# Designing a nanobody against a Roadblock/LAMTOR2 domain-containing protein

The target, a Roadblock/LAMTOR2 domain-containing protein from unclassified Candidatus Bathyarchaeota: MSISEQIADKLRALEARIPDVEAGLVVTPEGLTIASALPPDADEERIAAMCAAAHSTAERICRELGKGEAQMSLVRGEGGYILVTSAGPSAILMIMTRPEAKLGLLFLEMRRLAKEIEELVGRF

The starting nanobody, numbered sequentially along its chain: QVQLQESGGGLVQAGGSLRLSCAVSGITFSKVFMYWYRQAPGKQRELVAIILPDGDALYADSAKGRFTISRDNTKNTVYLQMDNLKPEDTAVYYCNARAKRAAYWGQGTQVTVSS

Predicted starting complex, target first:
Amino acid sequence: MSISEQIADKLRALEARIPDVEAGLVVTPEGLTIASALPPDADEERIAAMCAAAHSTAERICRELGKGEAQMSLVRGEGGYILVTSAGPSAILMIMTRPEAKLGLLFLEMRRLAKEIEELVGRF
Amino acid sequence: QVQLQESGGGLVQAGGSLRLSCAVSGITFSKVFMYWYRQAPGKQRELVAIILPDGDALYADSAKGRFTISRDNTKNTVYLQMDNLKPEDTAVYYCNARAKRAAYWGQGTQVTVSS
Repeated sequence: MSISEQIADKLRALEARIPDVEAGLVVTPEGLTIASALPPDADEERIAAMCAAAHSTAERICRELGKGEAQMSLVRGEGGYILVTSAGPSAILMIMTRPEAKLGLLFLEMRRLAKEIEELVGRF
Repeated sequence: QVQLQESGGGLVQAGGSLRLSCAVSGITFSKVFMYWYRQAPGKQRELVAIILPDGDALYADSAKGRFTISRDNTKNTVYLQMDNLKPEDTAVYYCNARAKRAAYWGQGTQVTVSS
């Protein structure tokens, strides 16, 4: 099973375990999709590019203001949350959730999943 | 120290093919993503392709269908096969690797596609 397939399985498992998580995506900093668990009508390439750009901007803000490496970004929209975190130097994890999602649980689960993704990529 | 050395560039007629190589030392090659970028005169450096440690490949739109990235983890080498070349593919091509602490770049190899 490829790295991309294993990551997609982990995204689908998170969605199944936490119903408020609606979608997941892992992208490179350049905006290319490594793996996704998005709705079938989603514009994956556009979402991947926007996710990578948002993370890059967060990293620049953290460096400019002396806050070190960006760890987690959160956007609260009327329809829920978008959370973005690094999963090593070559991958970025994004999840999309309903507005009822419990942020404390999401932060814990995202850190766990990001670490699993980083270890999986580095194993090769 | 990390070293990346590209080779295989040159002059080729439109419609032709070239294979670029990048020899890598100083990192655990089998555990890192490898990248090809290119930069035409007066333009910004742009991504061409990415290859994951297990050989899965990702391509920018400009490369899809014409270019193939591959790697040989026993030789610590990444390749870019470029087919059906066009004058707009003329650029210096760079290989790139990232580790947790830094990004590493080669010196580049010139590809020139004549009409």

All structures and binding changes here are computed predictions, not measurements.

## The loops and the target's chain ends

Problem: What do D56S in CDR2 and A99S in CDR3 do to the starting design?

Solution: Predicted binding is much stronger, and both edits enter the incumbent, the best design so far. Binder position 56 trades a hydrogen bond to target S4 for a faint contact with S2. Position 99, which only grazed target P89, now packs against F124. That aromatic contact may help, but neither edit is tested alone.

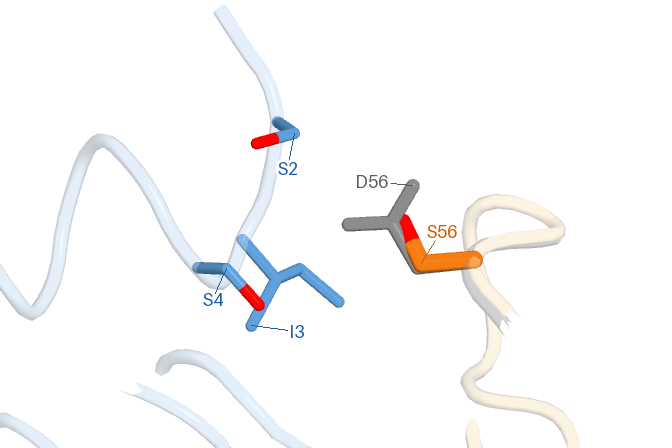
D56S near target S2, I3 and S4, with the old side chain gray, the new one orange and target residues blue. These views use one predicted model apiece and draw its polar contacts as dashes; a bond that most other predictions lack is treated as absent in the text.

Problem: How do K31R in CDR1 and R98K in CDR3 fare?

Solution: The pair scores below the incumbent. Binder R31 brushes target E119 and R123 as well as V121 and G122, but gains no firm contact. K98 keeps the salt bridge to target E30, so the contacts leave the decline unexplained.

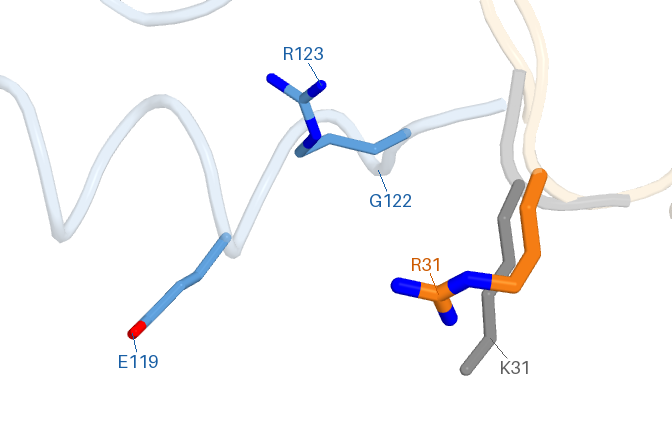
K31R with target E119, G122 and R123.

Problem: What follows from P53F and S56A, both in CDR2?

Solution: The modelled interaction gets much weaker, and no reliable pose emerges. Binder P53 rests on target I3, while S56 only skims S2. Replacing a compact, rigid proline with a bulky aromatic residue may disturb the loop's fit.

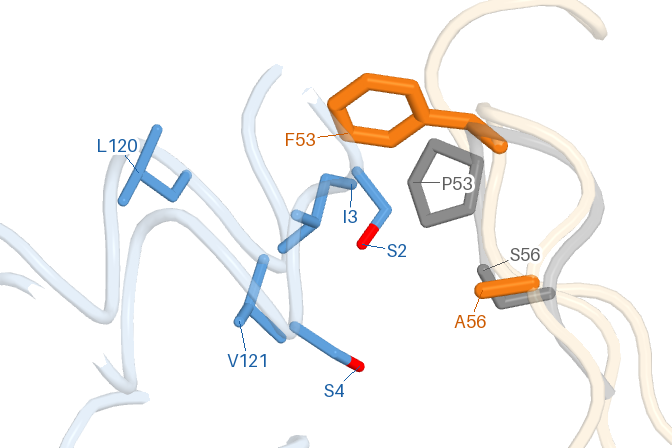
P53F and S56A with target S2, I3, S4, L120 and V121.

Problem: What about L58F and Y59I, further along CDR2?

Solution: These edits are predicted to be strongly deleterious, leaving the binder's placement uncertain. In the incumbent, L58 lies against target L32 and T33, and Y59 grazes L32. Both positions stay hydrophobic, so shape may be what matters.

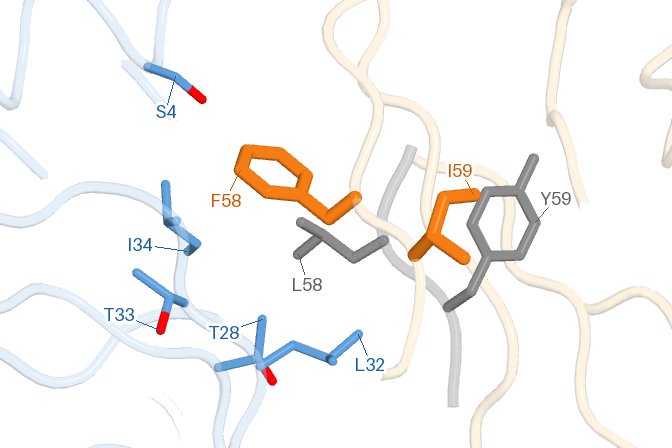
L58F and Y59I with target S4, T28, L32, T33 and I34.

## The salt bridges and their surroundings

Problem: What happens when CDR3 swaps its basic residues through R98K and K100R?

Solution: Predicted binding is weaker. Binder position 98 still pairs with target E30, and position 100 still pairs with E118 and packs on P89. Both trials containing R98K decline, hinting that arginine's broad guanidinium group suits E30 better, though the edit is never isolated.

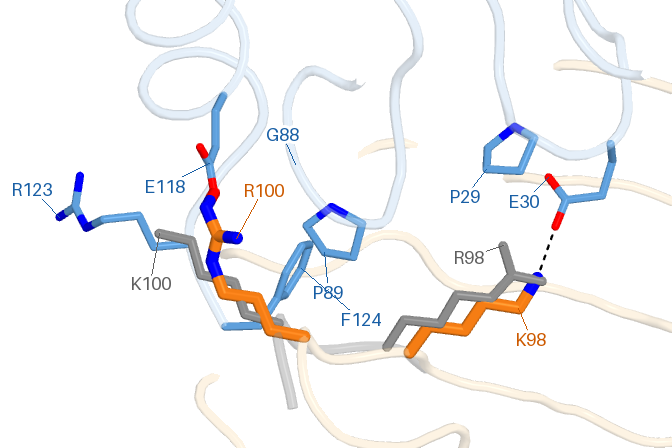
K100R and R98K with target P29, E30, G88, P89, E118, R123 and F124.

Problem: How does the design respond to S56I in CDR2 with R101G in CDR3?

Solution: It scores far below the incumbent. Binder I56 packs on target S2, and position 101 has no lasting target contact before or after. Neighboring K100, however, loses its salt bridge to target E118, perhaps because glycine loosens the loop.

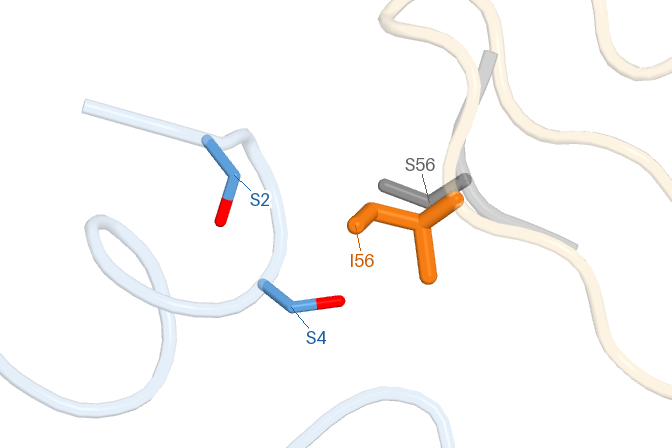
S56I with target S2 and S4.

## The hydrophobic center and its neighbors

Problem: What does F33L in CDR1 do alone?

Solution: The edit is predicted to be beneficial and joins the incumbent. Binder F33 packed against target I34, S90 and V121, whereas leucine only brushes S90 and V121. Elsewhere, binder K31 gains a backbone-to-backbone hydrogen bond with target R123, and binder A97 and Y104 pack on target F124. The smaller side chain may let the target's tail settle against the binder.

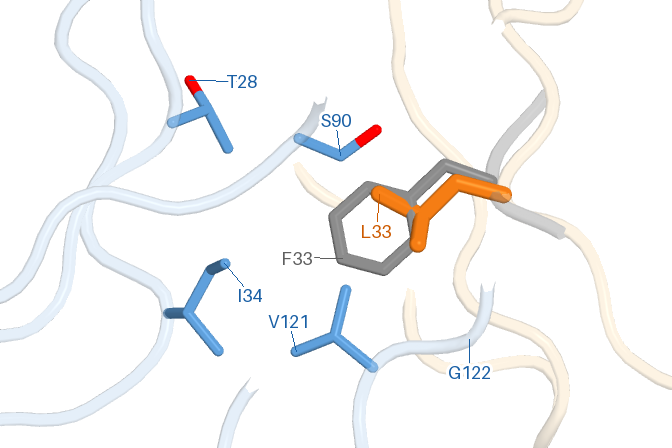
F33L with target T28, I34, S90, V121 and G122.

Problem: What comes of L58K in CDR2 with the CDR3 reversion S99A?

Solution: Predicted binding is far weaker, with no dependable pose. Lysine puts a charge where binder L58 met target L32 and T33, while alanine replaces the serine resting on target F124. Either could be responsible.

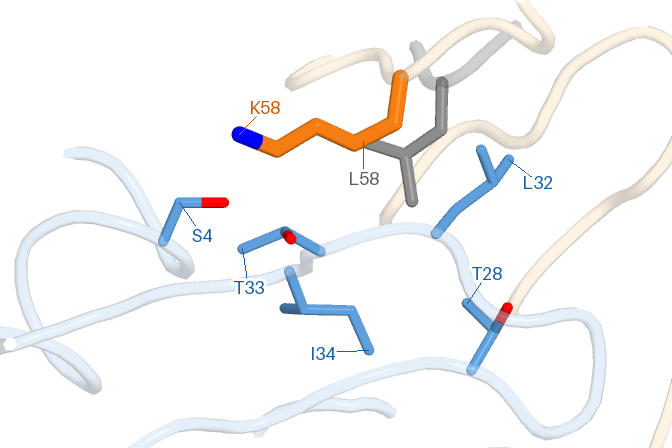
L58K with target S4, T28, L32, T33 and I34.

Problem: How does L58Y fare alongside K100R?

Solution: The variant scores well below the incumbent. Binder Y58 leaves target L32 to pack on T33 and I34, hydrogen bonding to the I34 backbone. R100 keeps the bridge to target E118 and stays near positively charged R123, but no longer packs against it. The new hydrogen bond may be a poor trade for leucine's fit on L32.

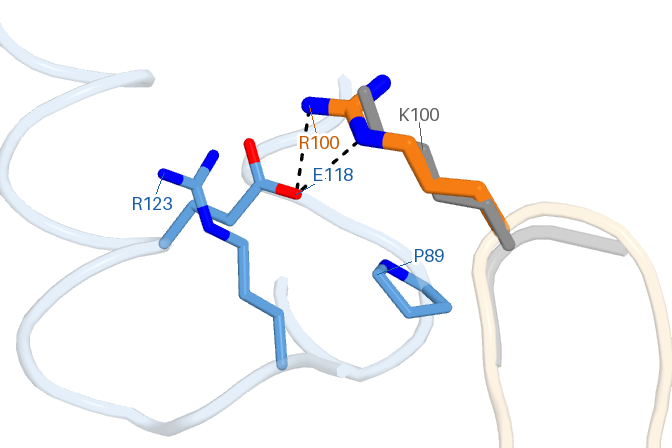
K100R with target P89, E118 and R123.

Problem: And what if K100R is paired with L33V?

Solution: The modelled interaction gets stronger, and both edits carry forward. Binder V33 packs on target S90 and V121, which leucine only brushed, suggesting that a short, branched side chain fits here. R100 again keeps its bridge to target E118 and loses its packing on R123. Since K100R also appears in declining variants, valine is the likelier contributor, although this remains an inference.

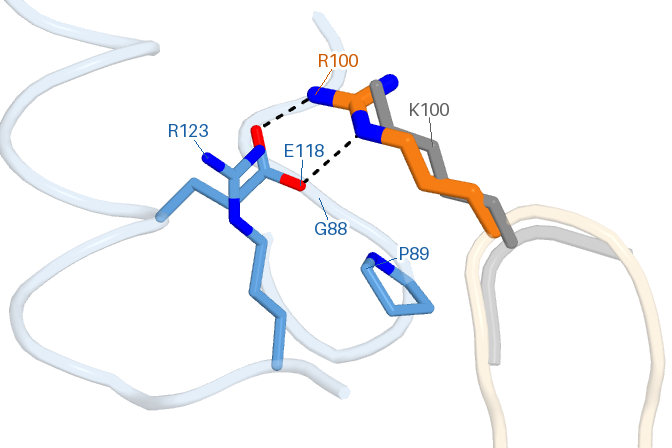
K100R with target G88, P89, E118 and R123.

## Polar contacts and the patch around target I3

Problem: What is the effect of Y35F in CDR1 with D54F in CDR2?

Solution: The pair is predicted to be highly deleterious, and the complex cannot be placed with confidence. Binder Y35 hydrogen bonds to target S90, while D54 packs on target I3 and hydrogen bonds to its backbone. Phenylalanine's side chain can supply neither bond.

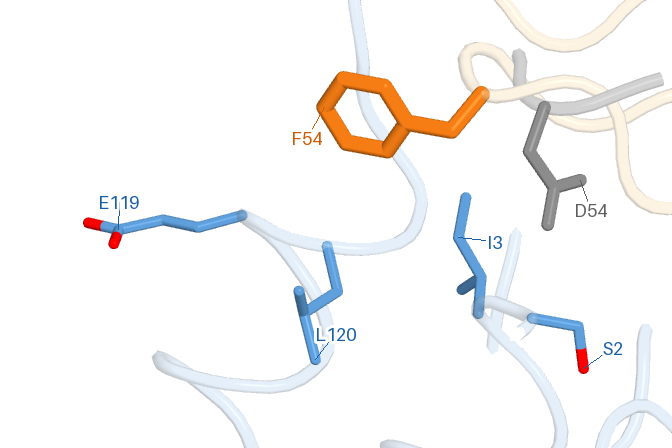
D54F with target S2, I3, E119 and L120.

Problem: How do the neighboring CDR2 edits L52A and P53R fare?

Solution: Predicted binding falls steeply, without a convincing pose. Binder L52 and P53 both cover target I3, and P53 also meets V121. Shrinking one and making the other long and charged probably spoils this nonpolar fit.

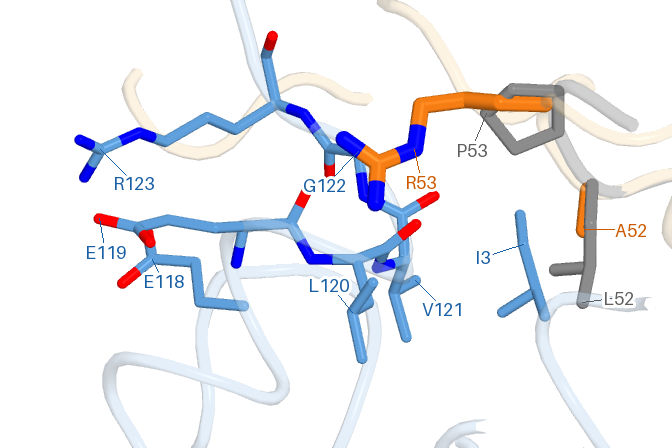
P53R and L52A, laid onto the earlier design's pose, with target I3 and E118 through R123.

Problem: What does Y35F do when combined with S99G?

Solution: The combination scores below the incumbent. Binder F35 loses the hydrogen bond to target S90 and only skims it and E30. G99 merely grazes target P89 and F124, where serine packed on F124. Binder R98 gains packing on target P89, apparently too little to compensate.

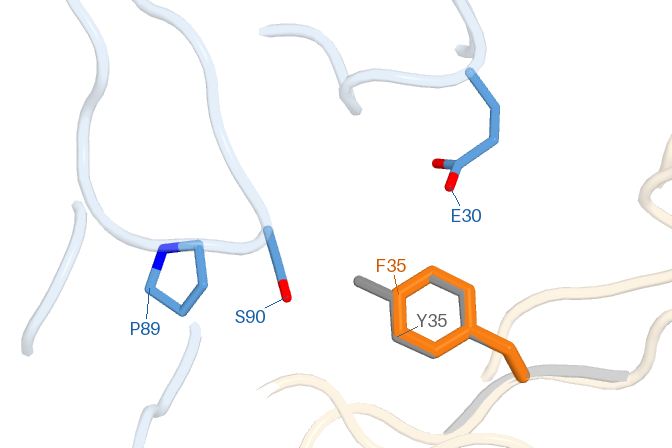
Y35F with target E30, P89 and S90.

Problem: What if both edits are in CDR1, K31Y and Y35F?

Solution: The modelled interaction gets weaker. Binder position 31 loses its backbone hydrogen bond to target R123, with tyrosine only brushing G122 and R123. F35 packs on target E30 but cannot bond to S90. Every variant containing Y35F declines, suggesting that the hydroxyl matters, though another edit always accompanies it.

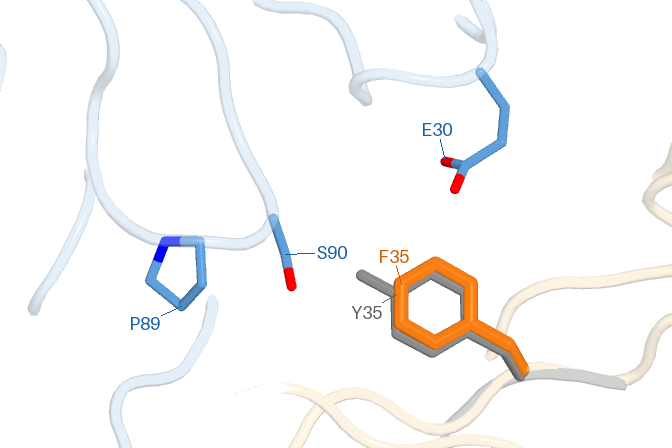
Y35F with target E30, P89 and S90.

Problem: What do L52I and Y59H do in CDR2?

Solution: They are predicted to be deleterious. Binder I52 still packs on target I3, and H59 grazes target L32 as tyrosine did. The contacts offer no clear explanation.

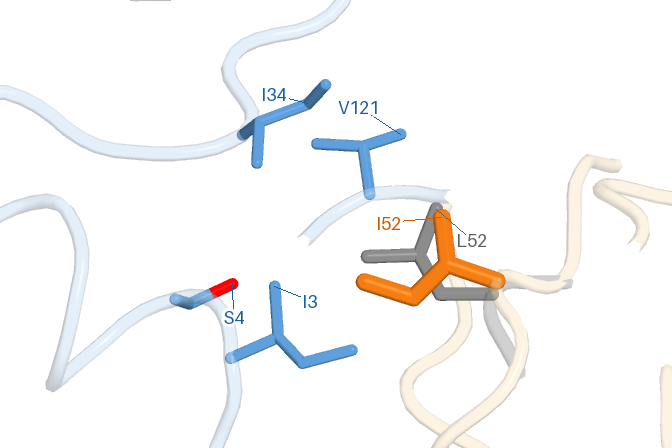
L52I with target I3, S4, I34 and V121.

Problem: How does I27Y in CDR1 fare with D54L in CDR2?

Solution: The design scores far below the incumbent, and its pose is unresolved. Binder I27 packs on target F124, where tyrosine may be too bulky. Leucine at 54 is close to aspartate in size, but lacks the carboxylate that could accept a hydrogen bond from the target's I3 backbone.

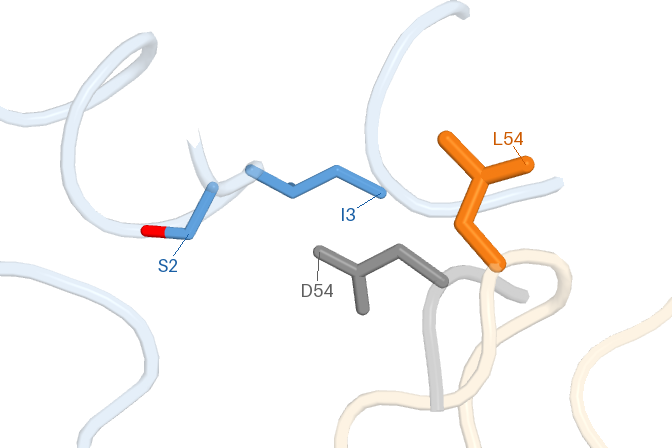
D54L with target S2 and I3.

Problem: What does L52S do by itself?

Solution: Predicted binding is much weaker, and no trustworthy pose remains. This single edit isolates the importance of binder L52. Small, polar serine probably cannot replace leucine's hydrophobic packing on target I3.

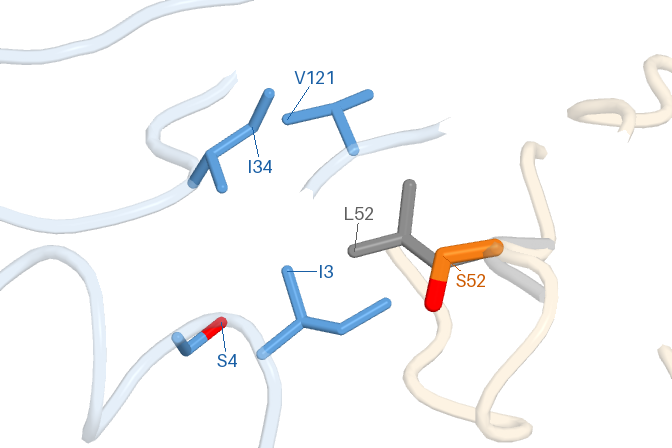
L52S, laid onto the earlier design's pose, with target I3, S4, I34 and V121.

## The target's C-terminal tail

Problem: What follows from K31E in CDR1 and S99T in CDR3?

Solution: The pair scores below the incumbent. Binder E31 packs on target R123 and forms a salt bridge with it, but the backbone hydrogen bond disappears. Binder T99 keeps contact with target F124 and binder T28 gains it, while V32 and Y104 lose it. The new charge pair may not repay this rearrangement.

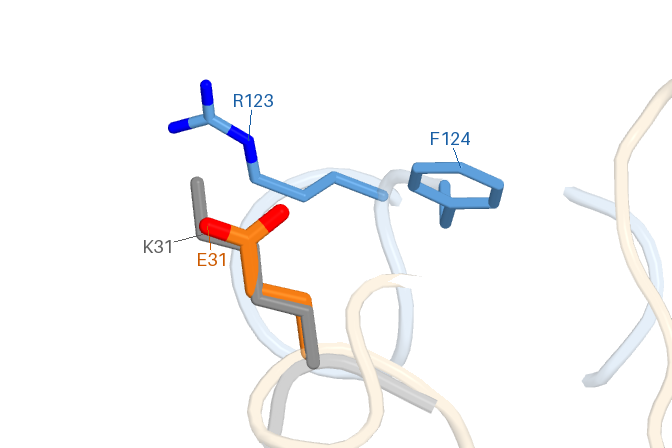
K31E with target R123 and F124.

## What the target wants

The best design overall carries F33V, D56S, A99S and K100R. It scores far above the start, with a confidently predicted interface.

Its sequence: QVQLQESGGGLVQAGGSLRLSCAVSGITFSKVVMYWYRQAPGKQRELVAIILPDGSALYADSAKGRFTISRDNTKNTVYLQMDNLKPEDTAVYYCNARSRRAAYWGQGTQVTVSS

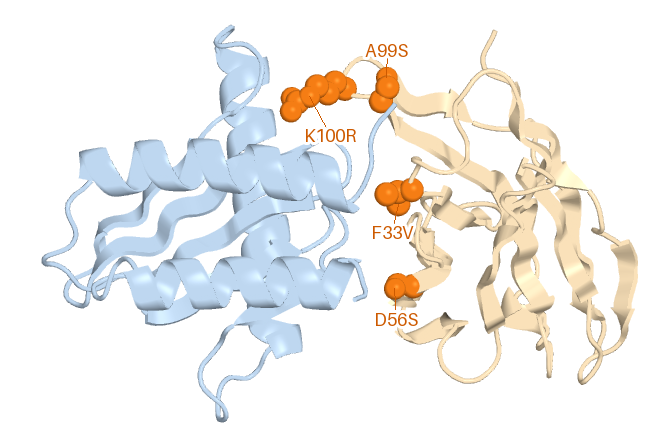
The final complex, with the target pale blue, the binder pale orange and side chains that differ from the start as orange spheres.

The predictions favor snug nonpolar contacts. Binder L52 and P53 cover target I3, binder L47, I50 and L58 meet target L32, and a compact valine at binder 33 fits target S90 and V121. Target F124 is cradled by binder I27, V32, A97, S99 and Y104, while binder K31 holds the backbone of target R123.

They also favor specific polar partners: binder Y35 for target S90, binder D54 for the target's I3 backbone, and binder Y37 and R98 for target E30. Basic side chains at binder 64 and 100 pair with target E45 and E118, respectively. Serine is the preferred residue among those tried at binder 56.

The predictions disfavor shrinking binder L52 to a small residue and, with less certainty because the edits come in pairs, placing bulky or charged residues at 53 or 58, removing the polar groups at 35 or 54, or putting glycine at 99 or 101. A new hydrogen bond or salt bridge seems of little value when existing packing is lost with it.